Shaping a minibinder against a PadR domain

A tryptophan, set on a helix among mostly nonpolar neighbours, is the landmark of this site. It belongs to the target, a PadR transcription regulator N-terminal domain-containing protein from Actinomycetes.

Target sequence: MMPIRKQSKARARQYPAGNVRHCRRVPVDSLHVKADALRGHLDALLLAVLEDCPRHGYAIIEALQVRSGGVLSLPTGTVYPALRRLERAGYVESTWSTVAGRERRTYQLTADGRKTLAAERSTWAEFITTIGAFLSPQPGH

Starting minibinder: ERISLSPSMRNALADRVADLQLAQEANPSEERMAEIIFFVALAFLIVAPESAREFFREVRRRKRRRKAQ

Every structure and outcome here is a computer prediction, with nothing measured in the lab.

The binder has 69 residues. It starts with its second helix lying against target H41, L45 and the tryptophan, W124. Its first helix reaches target I128 and L135, and its third reaches S68 and V71. Mutations are always in the binder, and each candidate is built on and compared with the current lead, initially the starting design.

1. Problem: For predicted binding, is L42I an upgrade or a downgrade? Solution: An upgrade, and it becomes the current lead. In the binder's second helix, the leucine rests against target H41, L45 and W124. Isoleucine keeps these partners and adds target L72. It is just as greasy but branches closer to the backbone, a shape that may fit this hollow better.

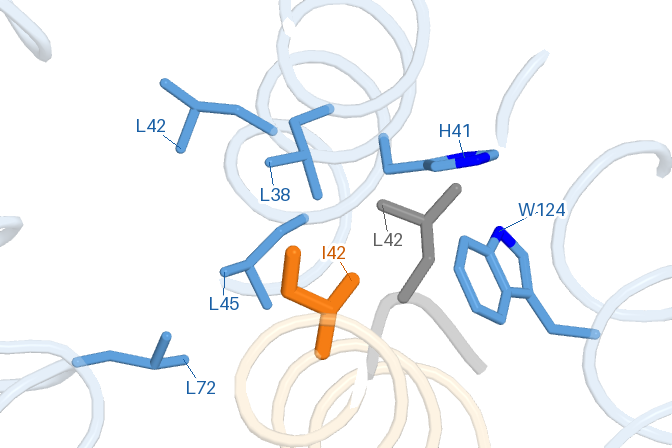
L42I beside target H41, L45, L72 and W124, with the old side chain gray, the new one orange and target residues blue. Dashes in these pictures mark polar contacts in a single prediction; a bond that most other predictions lack is treated as absent in the text.

2. Problem: What does F39L/A43G/F56A do to the modelled interaction? Solution: It loosens it greatly, and the candidate is dropped. Binder F39 lay against target H41, W124 and F127, A43 against W124 and I128, and F56, in the third helix, against R67, S68 and V71. The candidate has no reliable placement to inspect. Every mutation removes nonpolar bulk, and glycine can destabilize a helix, but none can be blamed individually.

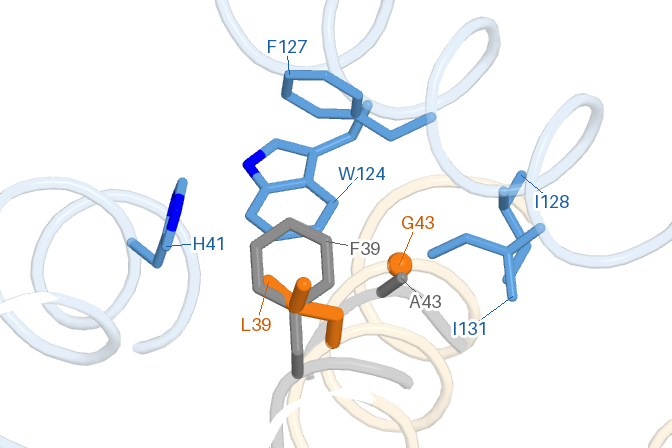
F39L and A43G near target H41, W124, F127 and I128.

3. Problem: Is predicted binding gained or reduced with L45I? Solution: Gained, and the mutation is kept. This second-helix residue holds on to target L45 and R67 and now also reaches L64. Nearby, binder I37 and A41 pick up target V71, while some contacts elsewhere lapse. The reshaped side chain probably seats this face of the helix more snugly.

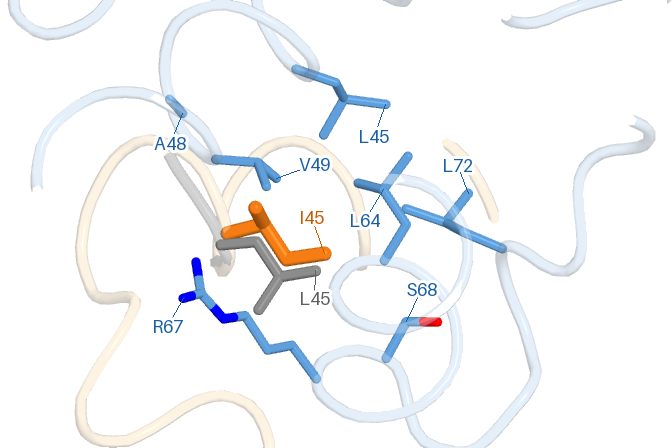
L45I among target L45, L64 and R67.

4. Problem: Predicted gain, loss or no change from F38L/I42Y/F56H? Solution: A large loss, so the current lead stays. Binder F38 touched target K34 and V71, F56 touched S68 and V71, and I42 sat between H41, L45, L72 and W124. No dependable complex emerges. A bulky, polar-tipped tyrosine crowding the hollow at 42 is a plausible cause, though the other mutations may contribute.

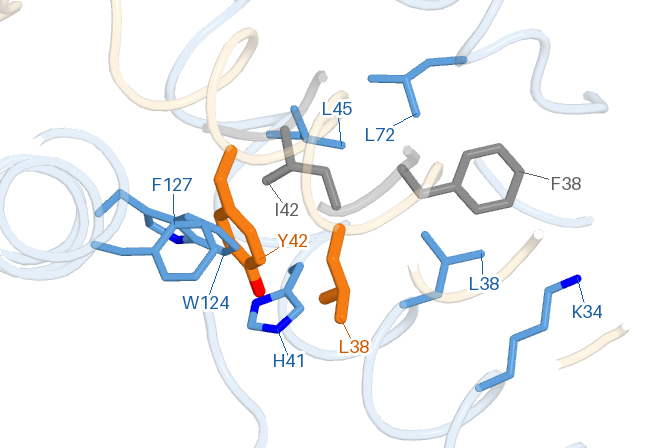
I42Y and F38L laid onto the earlier design's pose, near target K34, H41, L45 and W124.

5. Problem: Is the S8N candidate a predicted upgrade or downgrade? Solution: Neither; it is a sideways move and is not kept. The serine, in the binder's first helix, only grazes target S136 and P137, and asparagine finds no lasting partner. A swap between small polar residues at the rim seems to put little at stake.

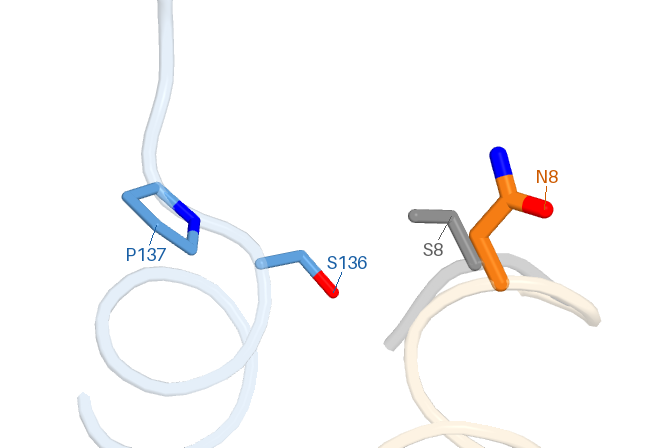
S8N near target S136 and P137.

6. Problem: How does V47D affect the computed interaction? Solution: It loosens it drastically and is discarded. The valine, late in the binder's second helix, lies against target W124 and A125. With aspartate, the binder cannot be placed with confidence. The likely reason is that a charged group must shed water to sit on this nonpolar surface and gets little in return.

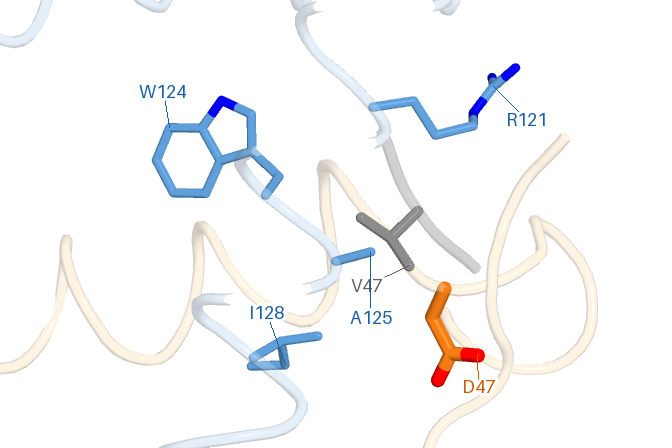
V47D laid onto the earlier design's pose, beside target W124 and A125.

7. Problem: Is modelled binding gained or reduced with A41T? Solution: Reduced, so alanine stays. Binder A41 meets target V71 and L72. Threonine keeps both and adds S68, while binder F56 loses V71 and M9 loses A133. More contact at the mutated position is no guarantee: a branched, hydroxyl-bearing side chain may be awkward in this close space, and it favors a helix less than alanine does.

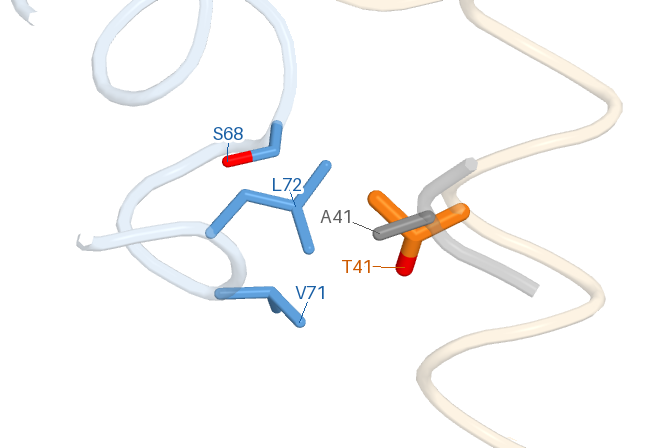
A41T beside target S68, V71 and L72.

8. Problem: Gain, loss or no change in the prediction for M33P/F56N? Solution: A gain, and both mutations carry forward. Binder position 33, early in the second helix, has no stable target partner before or after. At 56, a ring against target S68 and V71 gives way to an asparagine that touches G69 and hydrogen-bonds to the backbone of R67. An amide suits exposed backbone, but proline could also help by shaping the start of its helix, so the credit is unresolved.

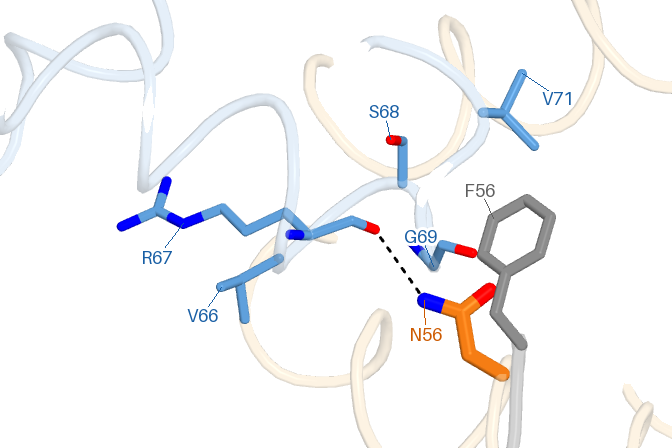
F56N near target R67, S68, G69 and V71.

9. Problem: Does F39L/I46V/R53E come out as a computed upgrade or downgrade? Solution: An upgrade, giving a new lead. Binder F39 touched target F127, and leucine reaches W124 as well. V46 gives up target L45 but keeps A44, R121, W124 and the backbone hydrogen bond to R121. Position 53, in the third helix, just brushes target V66 with either charge. Smaller nonpolar residues may settle better around the tryptophan, though the mutations are not separated.

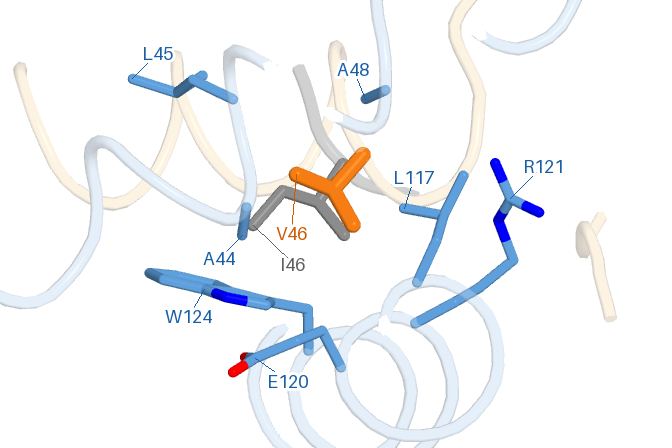
I46V among target A44, L45, R121 and W124.

10. Problem: What does N56A do to the predicted interaction? Solution: Nothing notable; the interaction holds, and the lead keeps its asparagine. Alanine loses the hydrogen bond to target R67 and only skims R67, S68 and G69, while binder A41 gains target L72 and E53 gains R67. That hydrogen bond therefore looks dispensable, a caution against crediting it for candidate 8.

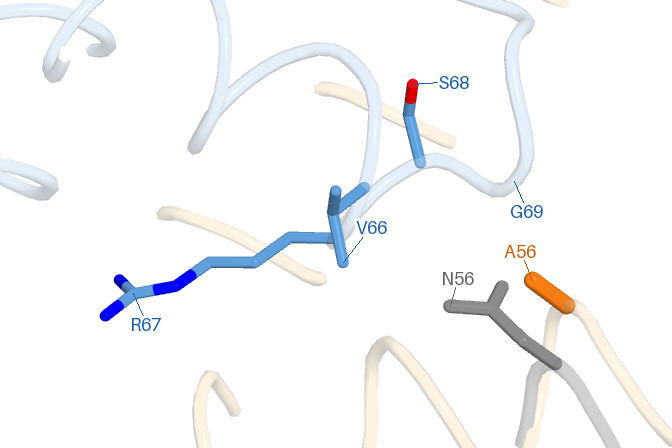
N56A near target R67, S68 and G69.

11. Problem: Is computed binding gained or reduced with M9L/A12R/Q24A? Solution: Neither; it is about the same, and the candidate is set aside. All these mutations lie in the binder's first helix. L9 keeps target G132 but loses A133. R12 trades alanine's contact with target L135 for glancing touches on G132 and L135 to P137. Position 24 has no steady partner either way. The binder shifts, and small gains and losses appear to cancel.

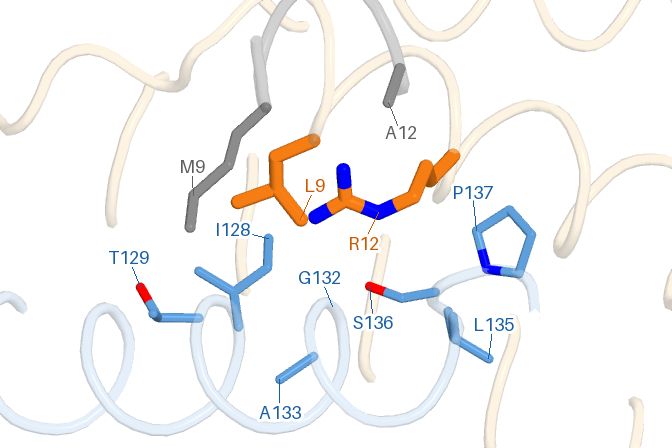
M9L and A12R near target G132, A133, L135 and P137.

12. Problem: Modelled gain, loss or no change from R2W/V46P/A52L? Solution: A heavy loss, and nothing is kept. Binder R2, in the opening loop, formed salt bridges with target E51 and D52. V46 lay against A44, R121 and W124, and A52 grazed R67. The candidate yields no trustworthy arrangement. Tryptophan cannot form those salt bridges, and proline may distort the helix where its backbone bonds to target R121, but the cause is not isolated.

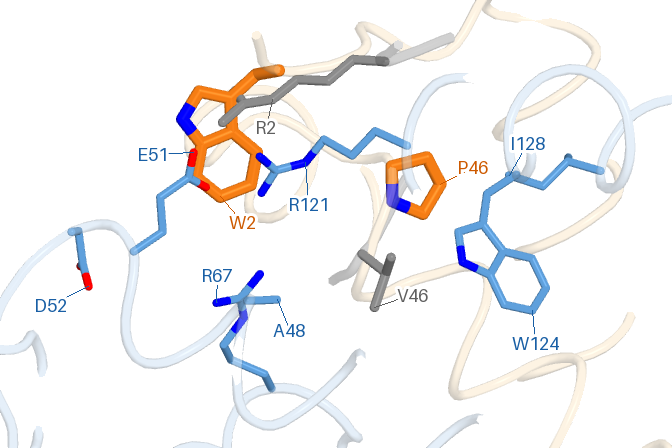
V46P and R2W near target E51, D52, R121 and W124.

13. Problem: For modelled binding, is A12R/E30N/F44I an upgrade or a downgrade? Solution: An upgrade, and it takes over as lead. The binder shifts, and R12 exchanges alanine's contact with target L135 for a hydrogen bond to the backbone of G132. Loop position 30 still has no regular partner, while I44 lightly touches target I128, which F44 did not steadily reach. Binder A43 gains target F127. Arginine suits backbone carbonyls, but A12R brought no net gain in candidate 11, so its companions probably matter.

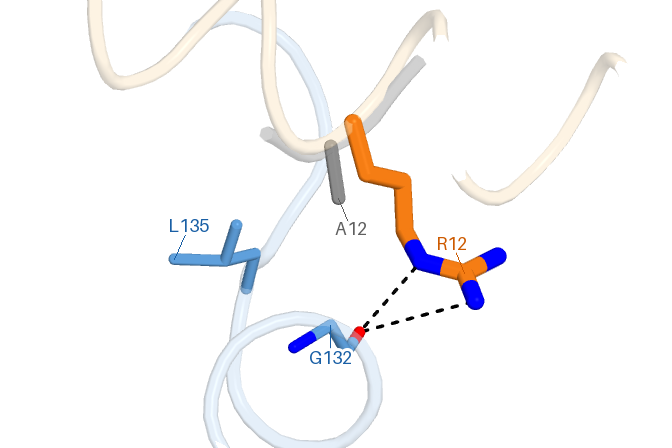
A12R near target G132 and L135, with the old binder laid onto the new pose.

14. Problem: How does the predicted interaction respond to M9Y/R12Q/V46D? Solution: It loosens sharply, and the current lead stands. Binder M9 touched target G132, R12 bonded to that residue's backbone, and V46 nestled against A44, R121 and W124. The binding geometry is now too uncertain to read. By analogy with V47D, a charge beside the tryptophan is the main suspect, even with target R121 nearby, though the first-helix mutations are not cleared.

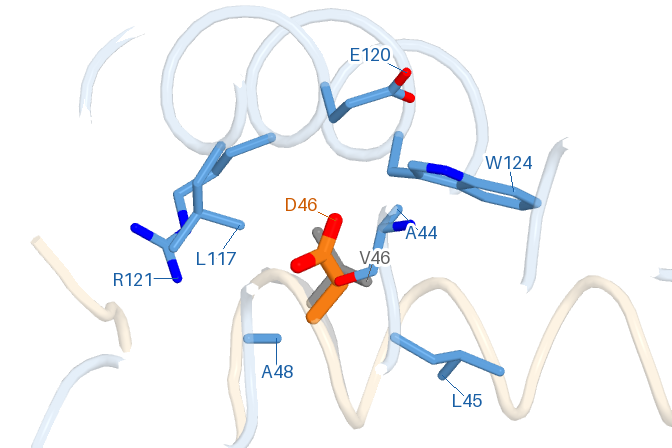
V46D laid onto the earlier design's pose, among target A44, R121 and W124.

15. Problem: Is binding predicted to be gained or reduced with I3K? Solution: Neither; it is essentially unchanged, and isoleucine stays. In the current lead this loop residue has no persistent target contact, and lysine merely grazes target R121. As the binder shifts, its R2 loses the salt bridges to target E51 and D52 but escapes the like charge of R121, while M9 and A47's counterpart in this lead, V47, gain target I128. Those salt bridges seem replaceable.

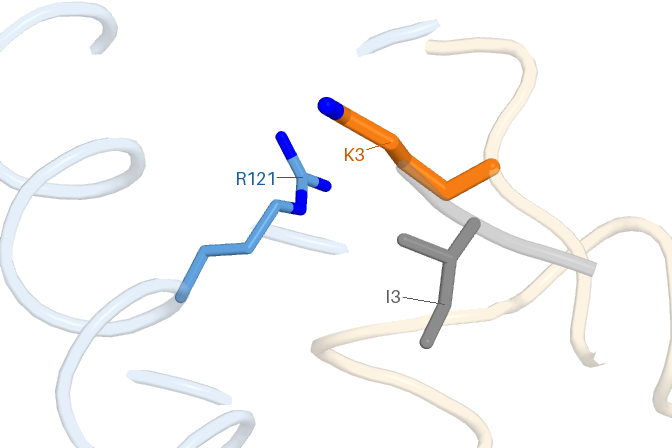
I3K near target R121.

16. Problem: Computed gain, loss or no change from L13F/S29Q/I42V? Solution: No real change, so the candidate is passed over. Binder L13 touches target I128, and phenylalanine spreads onto I131, G132 and L135 too. V42 keeps target H41, L45 and W124, and loop position 29 stays without a steady partner. The binder shifts again. The larger ring might offset the smaller valine, but the contacts do not settle it.

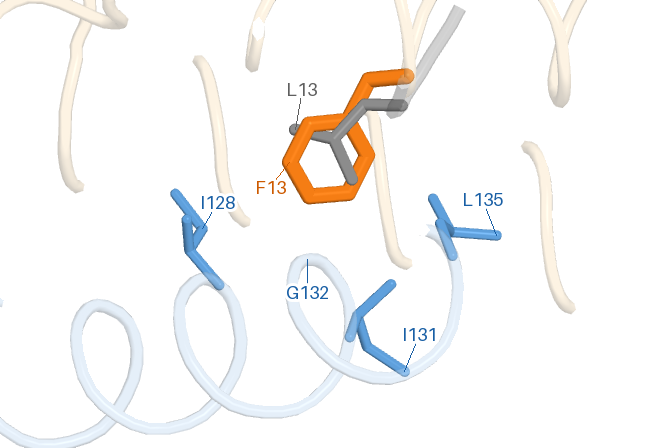
L13F against target I128, I131, G132 and L135.

17. Problem: Is M9L/F38R/V47A an upgrade or a downgrade in the prediction? Solution: An upgrade, and the mutations are kept. Binder L9 retains target G132, and A47 retains W124 and A125 while staying nonpolar. Position 38 leaves target K34, V71 and L72, and its arginine lies against A37 and hydrogen-bonds to that residue's backbone. The binder shifts, bringing I3 onto target A125 and I44 more firmly onto I128. The new bond may help, but no mutation is tested alone.

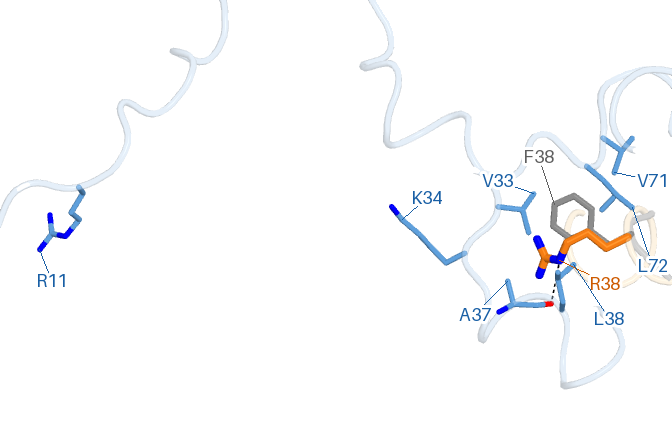
F38R near target K34, A37, V71 and L72.

Candidate 17 is the best design overall, with a confidently modelled interface and predicted binding far better than at the start. It carries M9L/A12R/E30N/M33P/F38R/F39L/L42I/F44I/L45I/I46V/V47A/R53E/F56N.

Final sequence: ERISLSPSLRNRLADRVADLQLAQEANPSNERPAEIIRLVAIAIIVAAPESAEEFNREVRRRKRRRKAQ

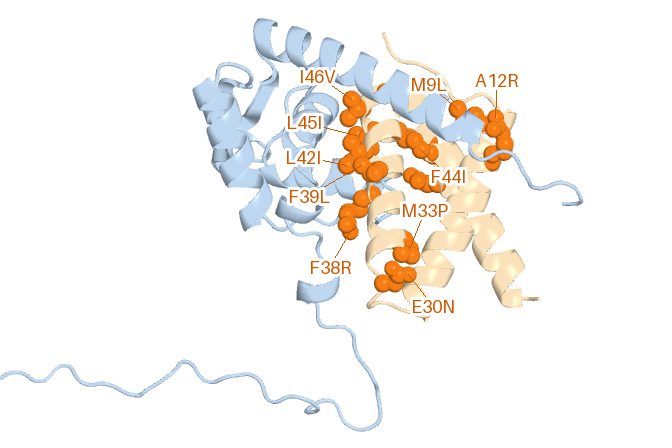
The whole final complex, with the target pale blue, the binder pale orange and side chains that differ from the start as orange spheres.

The predictions favor a binder whose second helix lays compact nonpolar side chains around target W124. Binder L39, I42, A43, V46 and A47 all meet that ring, I45 covers target L45 and R67, and the backbone at 46 bonds to target R121. The clearest evidence is for isoleucine over leucine at 42 and 45, and alanine over threonine at 41. In the first helix, nonpolar residues at 9 and 13 cover target G132, I128 and L135.

At the edges, the favored design uses polar side chains to reach target backbone: R12 to G132, R38 to A37 and N56 to R67. These arrived alongside other mutations, and alanine does about as well at 56. Above all, the predictions argue against aspartate at 47. With less certainty, since each came in a group, they also disfavor aspartate or proline at 46, tyrosine at 42 and glycine at 43.